Fitting a three-helix minibinder to RelE

How do you cover an oily patch of protein when charged groups crowd its edges? That is the problem posed by this site on RelE, the toxin of a bacterial addiction module. Aliphatic and aromatic side chains lie among lysines and acidic residues, and any polar group that a binder takes away from water needs a new partner.

The target sequence: MTLPKKEDYIFYQGEKFQVEFYFTKTGKMPAKEYLEKESLDVQVKLAALVKYIADYGRLYDITKFRKVDSRDNIFEFKPVNHRFFSFFYKGRKIIITNAYMKKSQKVSKGDLEKARNMKKAYADRIKGGIYYEKN

The starting binder, 67 residues long: HPKTFKELLQELPDHIGEKYGDEIAAEKERSGGSKQALLKLYFKFIFEELKTPLFEEILNHVVHHPD

A model of the two together, with the target as the first chain:
């Protein structure tokens, strides 16, 4: 499988950040696939939160966006009862890794571990020069 | 009188159809009505709409109002 093109993985280009979906070695984008199966309500609310953070650089309302993991600096977008994990990366980037539907007040440990692994994979593939297409 | 978030969300499918209808019809013909192709195109249009004044009202609602 070929790597996704910019039009496929760039979610939103804001004034402060570019927001992207993480993609695997085979070109799958777990968060994008999750989002595409959700209702218009979830899609629009996530898009609004992403636009706000990407244009203004921050959102202090922890009911909408917050850090969930200080060890690996994982954040979550909180549209309705869904959670989209993400991380900040150098070059003014926010990378959205994966998502789940909230079932309890506690963060899903399994889904958080997936986000940590995707962040590590992203960083390793950047270091190896094999994540983005070459210029 | 400003529209509520629910009213804006209910209008969005018709708005997308009116604004991008020619492009939707062309993709439906090209792809043989593929659901994946049409969802990708719809997603693209949601992103294009995020930059319009209509979606600034939605943005304010989502950021500054309870769910």
């Amino acid at each position: 499988m070929t790597l996704p093109k910019k039009e496929d993985y760039i979610f939103y280009q804001g004034e402060k950040f570019q927001v992207e979906f993480y993609f695997t070695k085979t070109g799958k984008m777990p968060a994008k696939e999750y989002l595409e199966k959700e209702s218009l309500d979830v899609q629009v609310k996530l898009a609004a939160l992403v636009k706000y953070i990407a244009d203004y650089g921050r959102l202090y309302d922890i009911t909408k966006f917050r850090k969930v993991d200080s060890r690996d600096n994982i954040f979550e977008f909180k549209p309705v009862n869904h959670r989209f994990f993400s991380f900040f990366y150098k070059g003014r980037k926010i990378i959205i890794t994966n998502a789940y539907m909230k079932k309890s007040q506690k963060v899903s440990k399994g889904d958080l571990e997936k986000a940590r692994n995707m962040k590590k994979a992203y960083a390793d593939r950047i270091k190896g020069g094999i994540y983005y297409e070459k210029n | 009188h400003p529209k509520t978030f629910k009213e804006l969300l209910q209008e969005l499918p018709d708005h997308i159809g009116e604004k991008y209808g020619d492009e939707i019809a062309a993709e439906k013909e090209r792809s043989g009505g593929s659901k994946q192709a049409l969802l990708k195109l719809y997603f693209k249009f949601i992103f294009e709409e995020l930059k319009t004044p209509l979606f600034e009202e939605i943005l304010n609602h989502v950021v500054h109002h309870p769910d």

All structures and binding effects here are computed, and however plausible they look, none has been measured.

At the start, the binder's first helix lies against target L40, D41, V44 and K45, its second against target F11, Y12 and L35, and its third against target K45, A48, L49 and Y52. Each mutant is made from, and compared with, the best design so far, called the template. Edits always refer to binder residues.

With L12H+F47S+H64Y in place, the target is predicted to be engaged worse than by the template. Binder L12 originally rests on target L40 and binder F47 on target F11 and Y12, while binder H64 only grazes target Y52. The mutant cannot be placed reliably, so its contacts are unknown. Losing hydrophobic surface is a plausible cause, but no single edit can be blamed.

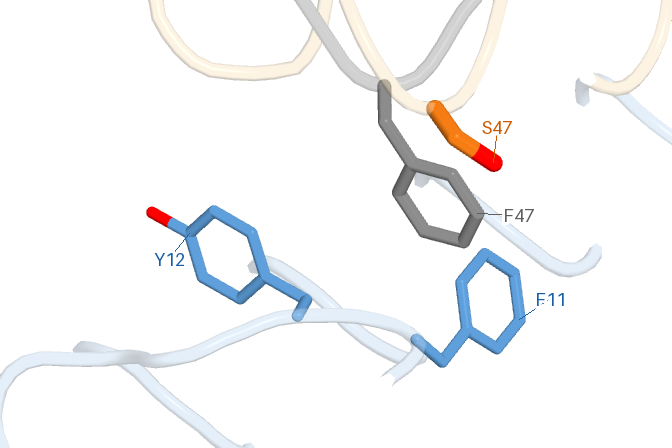
F47S beside target F11 and Y12, with the old side chain in gray, the new one in orange and target residues in blue. Dashes in these pictures mark polar contacts in a single prediction; only those that persist from model to model count as bonds in the text.

Seemingly, the L9Y+I58M mutant has about the same predicted affinity as the template. In the first helix, tyrosine keeps leucine's contact with target V44 and trades target D41 for K45. In the third, position 58 loses a faint touch on target V44. This looks like an even exchange, and neither edit is kept.

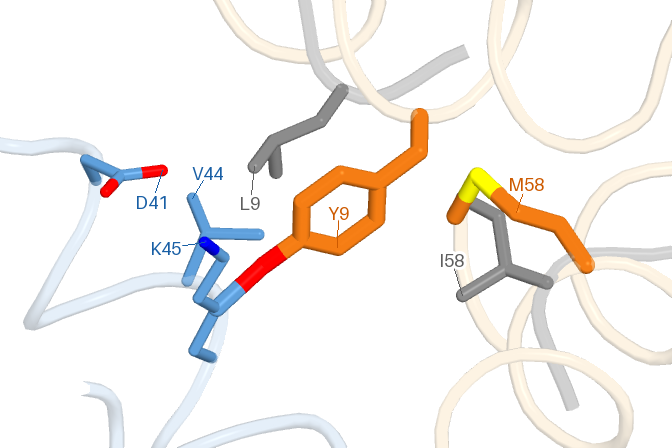
L9Y+I58M near target D41, V44 and K45, with the old binder laid onto the new pose.

When introduced into this binder, D67V has essentially no effect on computed binding. The aspartate at the end of the chain skims target K64 and V80, and valine skims only K64. Such a loosely engaged residue probably has little to lose, and the template stands.

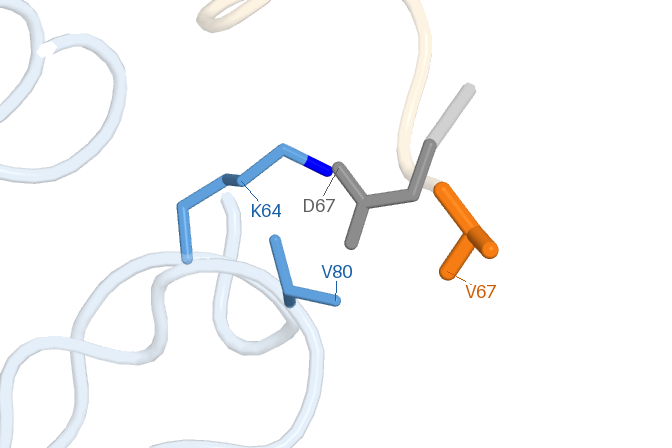
D67V with target K64 and V80.

From what the model says, F47R+L50M likely enhances binding by a large margin. In the second helix, binder F47 lay against target F11 and Y12. Arginine still leans on F11 and adds hydrogen bonds to the backbone of target E7 and I10, despite the like charge of target K32 nearby. In the following loop, methionine retains leucine's contacts with target A47 and K51, reaches target F11 and Y12, and makes a backbone hydrogen bond to target K51.

The edits may be complementary, with flexible methionine covering the aromatic rings while arginine satisfies backbone carbonyls, though their shares cannot be separated. The second helix also gains contacts with target E36, K37 and Q43, while binder L59 leaves target A48. This mutant becomes the template.

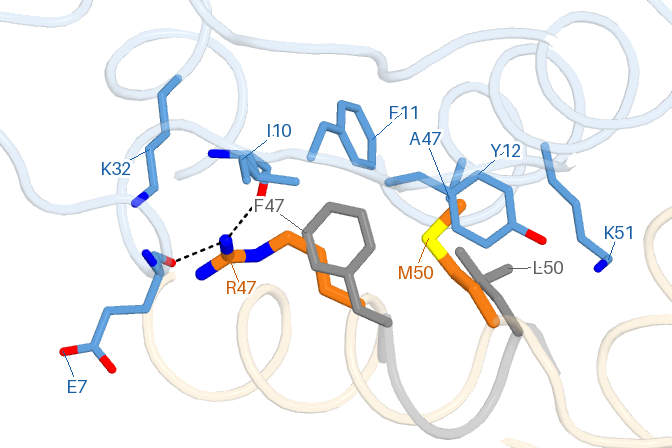
F47R+L50M among target E7, I10, F11, Y12, K32, A47 and K51.

A quick look at V63Y: it seems to hurt predicted binding badly. Both valine and tyrosine sit against target Y52 from the third helix, and binder L39 even picks up target E38 and S39. The contacts do not explain the drop, although the ring may be too bulky for this spot. Valine stays.

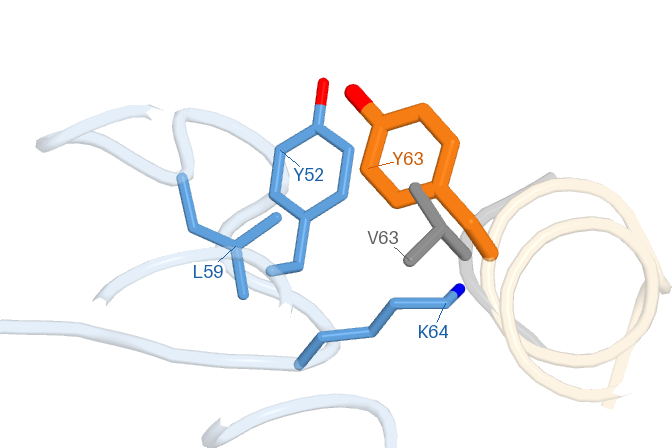
V63Y with target Y52, L59 and K64.

The L59Y+P66W mutant's modelled affinity probably sinks far below the template's. In the third helix, tyrosine adds target A48 to leucine's contacts with target K51 and Y52. In the tail, where proline had no lasting partner, tryptophan spreads over target K45, L49, K64, P79 and V80. More contact need not mean a better fit: large rings might strain the interface or screen lysines from water. Both edits are dropped.

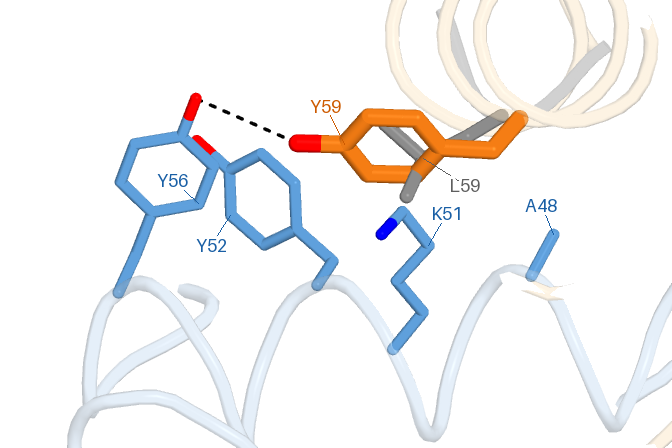
L59Y with target A48, K51, Y52 and Y56.

With L39R+F55H+L59S in place, the target is expected to be engaged better than by the template. In the second helix, position 39 keeps its backbone hydrogen bond to target Q43, and as arginine it also bonds to the backbone of target K37 and lies along target E38 and S39. In the third helix, H55 retains phenylalanine's contacts with target A47 and K51 but gives up A48. Binder S59 nestles against target A48 and K51 and hydrogen bonds to the backbone of target A48 and Y52, which leucine's side chain cannot do.

Elsewhere, binder E56 settles against target K51, and the first helix loses some contacts while gaining another. Pairing polar side chains with the target backbone plausibly helps, but the credit belongs to the three edits together, and all enter the template.

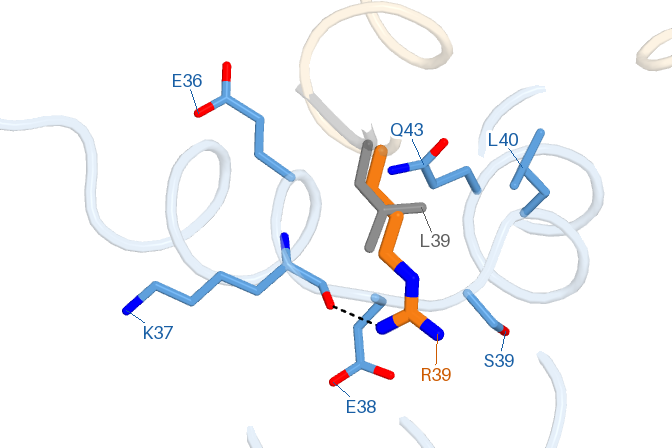
L39R beside target residues E36 through L40 and Q43.

The S59A mutant's predicted affinity is seemingly lower than the template's. Alanine still touches target A48 and K51, but the hydrogen bonds to the backbone of target A48 and Y52 disappear. Since only a hydroxyl has been removed, this suggests that serine offers more than small size, and it is retained.

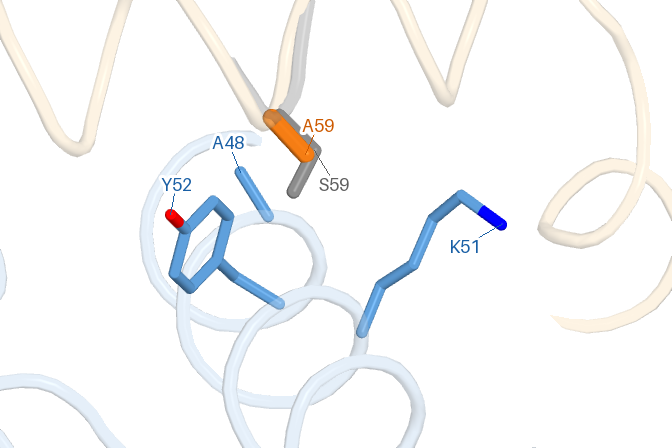
S59A with target A48, K51 and Y52.

When introduced into this binder, Q36W+K51I+E56I severely impairs computed binding. In the template, Q36 on the second helix touches target K37, and the binder's loop residue K51 rests on target Y12 while bonding to the backbone of target Q13. Binder E56, on the third helix, forms a salt bridge with target K51 and a hydrogen bond with target Y56, though it lies near acidic target D55. Isoleucine side chains can make none of these polar links, a possible reason for the decline. No dependable pose emerges, and the edits are discarded.

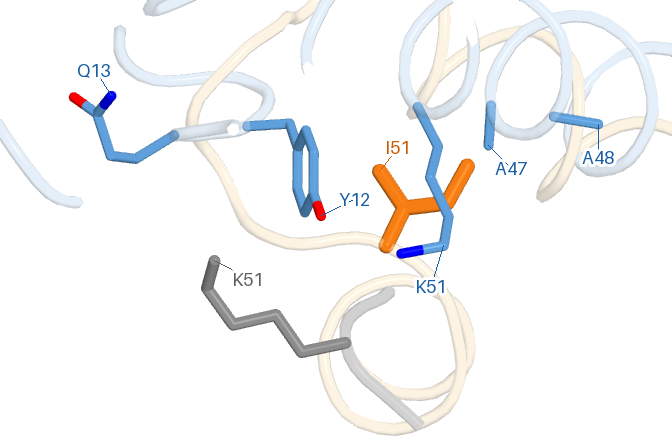
K51I near target Y12, Q13, A47, A48 and K51, with the mutant laid onto the template's pose.

From what the model says, R39K+F43Y+R47E likely diminishes binding greatly. All three edits fall in the second helix, and the mutant's placement is uncertain. Lysine preserves the charge that sat beside target E38. Tyrosine brings a hydroxyl to where binder F43 met target F11, F21, L35 and Q43, a largely oily setting. Glutamate cannot donate arginine's hydrogen bonds to target E7 and I10, even if its charge should suit target K32. Any of these could contribute, and none is kept.

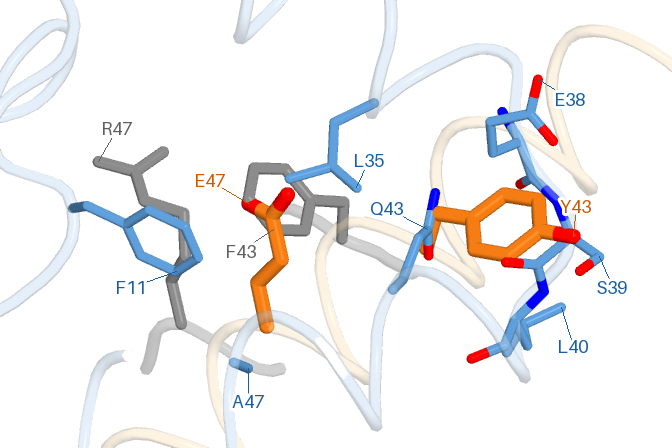
F43Y+R47E near target F11, L35, Q43 and A47, with the mutant laid onto the template's pose.

A quick look at R47P+E56D+N60S: it seems to hurt predicted binding heavily. Proline removes arginine's bonds to the target backbone and may distort the second helix. Aspartate shortens the side chain that reached target K51 and Y56, while binder N60 had only brushed target Y52 and Y56. Without a trustworthy pose these explanations remain guesses, and the template is unchanged.

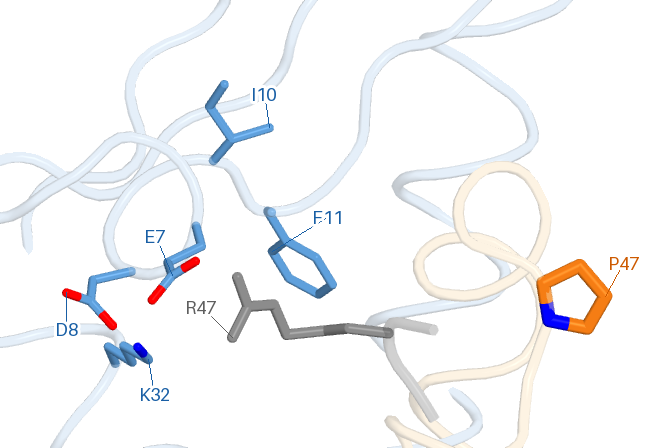
R47P near target E7, D8, I10, F11 and K32, with the mutant laid onto the template's pose.

The P13L mutant's modelled affinity probably rises above the template's. Proline touched target L40 and V44, whereas leucine touches only L40. Further along the first helix, however, binder F5 gains target D41, V44 and K45, while in the second, Q36 leaves target K37. Proline lacks the backbone NH used in helical hydrogen bonding, so leucine may let the whole first helix seat better. P13L joins the template.

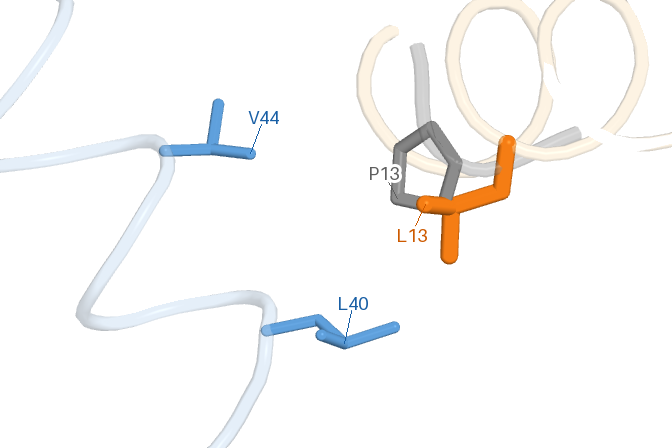
P13L with target L40 and V44.

With R39T+R47V+V62E in place, the target is predicted to be engaged far worse than by the template. Threonine keeps target E38 and Q43 but loses S39 and the bond to the K37 backbone. Valine at 47 finds no stable partner. Nor does glutamate at 62 in the third helix, where valine had covered target A48 and L49, an unwelcoming surface for a charge. The binder adopts a different pose, so blame is hard to divide, and the mutant is set aside.

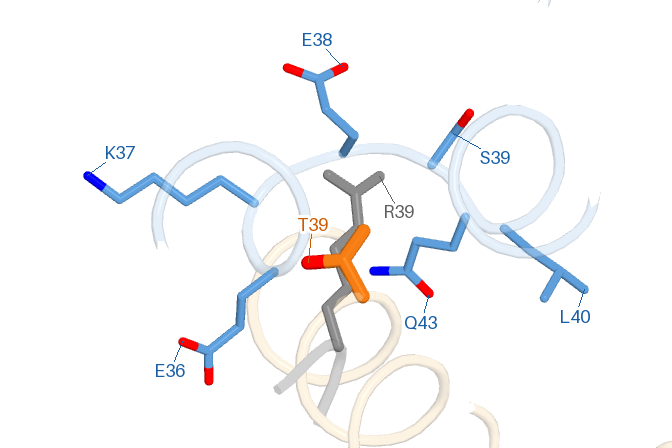
R39T beside target residues E36 through L40 and Q43.

Seemingly, the L9Y+R47A mutant's computed affinity is much lower than the template's. Where leucine touched target D41 and V44, tyrosine hydrogen bonds to D41 and contacts V44 and K45. Alanine loses arginine's hold on target E7, I10 and F11. The pose shifts, moving binder F5 onto target A48, L49 and K64. Because L9Y was tolerated in an earlier pairing, R47A is the likelier cause. Neither is carried forward.

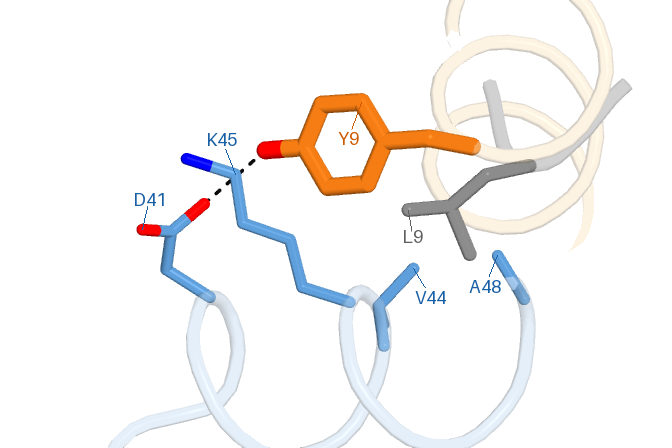
L9Y near target D41, V44, K45 and A48, with the old binder laid onto the new pose.

When introduced into this binder, F43Q+M50A sharply weakens predicted binding. Both original residues meet target F11, with binder F43 also covering target F21 and L35, and binder M50 target Y12 and A47. Making one polar and truncating the other probably strips a shared hydrophobic cluster, though there is no reliable pose to confirm it. The template keeps both originals.

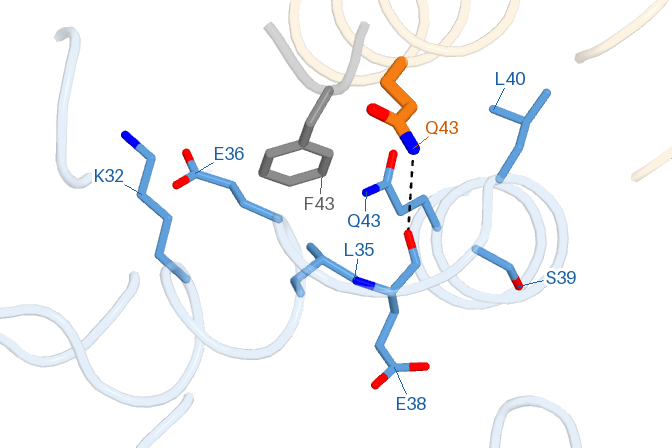
F43Q with target residues including K32, L35, L40 and Q43.

From what the model says, K40Q likely leaves binding about the same. Lysine and glutamine both rest on target E36 from the second helix, and binder F43 gains a contact there too. The positive charge appears dispensable, but with no clear gain the edit is not adopted.

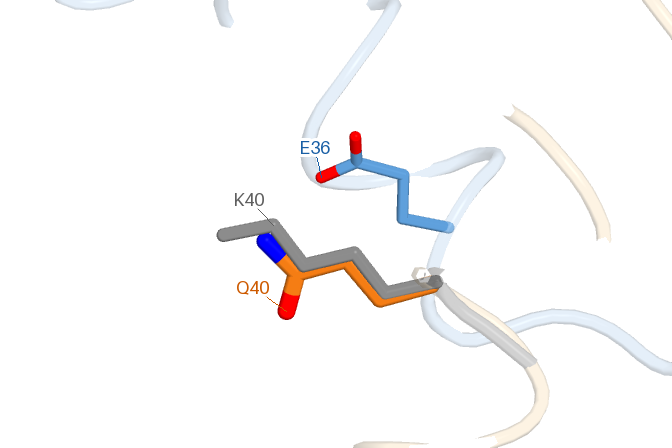
K40Q with target E36.

A quick look at R39K: it seems neutral for predicted binding. Lysine preserves the hydrogen bonds to target K37 and Q43 and the contact with target E38, losing only target S39. Either long, basic side chain appears to serve, which points to F43Y, R47E or both in the earlier R39K+F43Y+R47E result. Arginine remains.

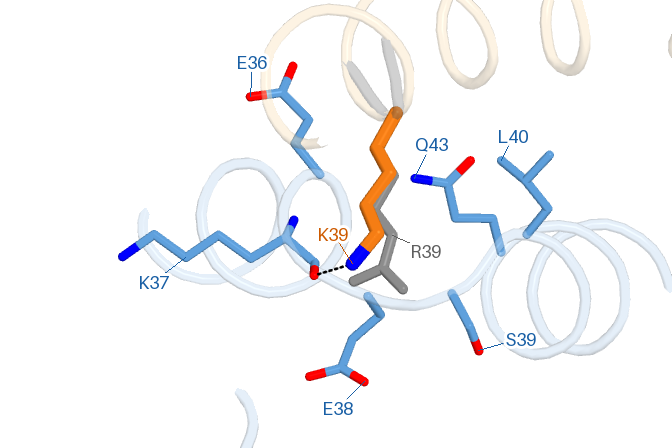
R39K beside target residues E36 through L40 and Q43.

The best design overall carries P13L+L39R+F47R+L50M+F55H+L59S. It is predicted to bind far better than the start, with a confidently modelled interface.

Its sequence: HPKTFKELLQELLDHIGEKYGDEIAAEKERSGGSKQALRKLYFKFIREEMKTPLHEEISNHVVHHPD

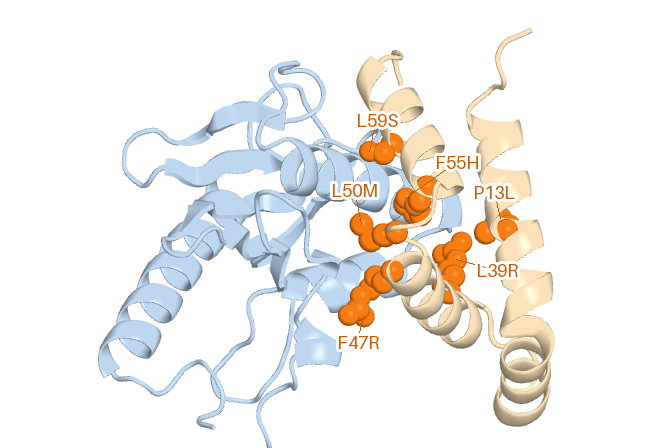
The whole final complex, with the target in pale blue, the binder in pale orange and side chains that differ from the start as orange spheres.

The predictions favor a binder that covers RelE's oily surfaces with well-fitted hydrophobic side chains: F43 and M50 around target F11, V62 on target A48 and L49, and a compact V63 on target Y52. Along target L40 and V44, they prefer a first helix with leucine rather than proline at 13.

Around that core, they favor hydrogen bonds to the target's backbone, from arginine at binder position 47, serine at 59, and arginine or lysine at 39. Binder K51 and E56 add polar links that also look worth keeping. Serine's contribution is supported by a single edit, whereas the case for the other polar contacts rests on combinations. Binder positions 9, 40, 58 and 67 tolerate some change. The predictions argue against tyrosine at 63, large rings at 59 and 66 together, removing the hydroxyl at 59, and combinations that replace R47 or strip away the F43 and M50 pair.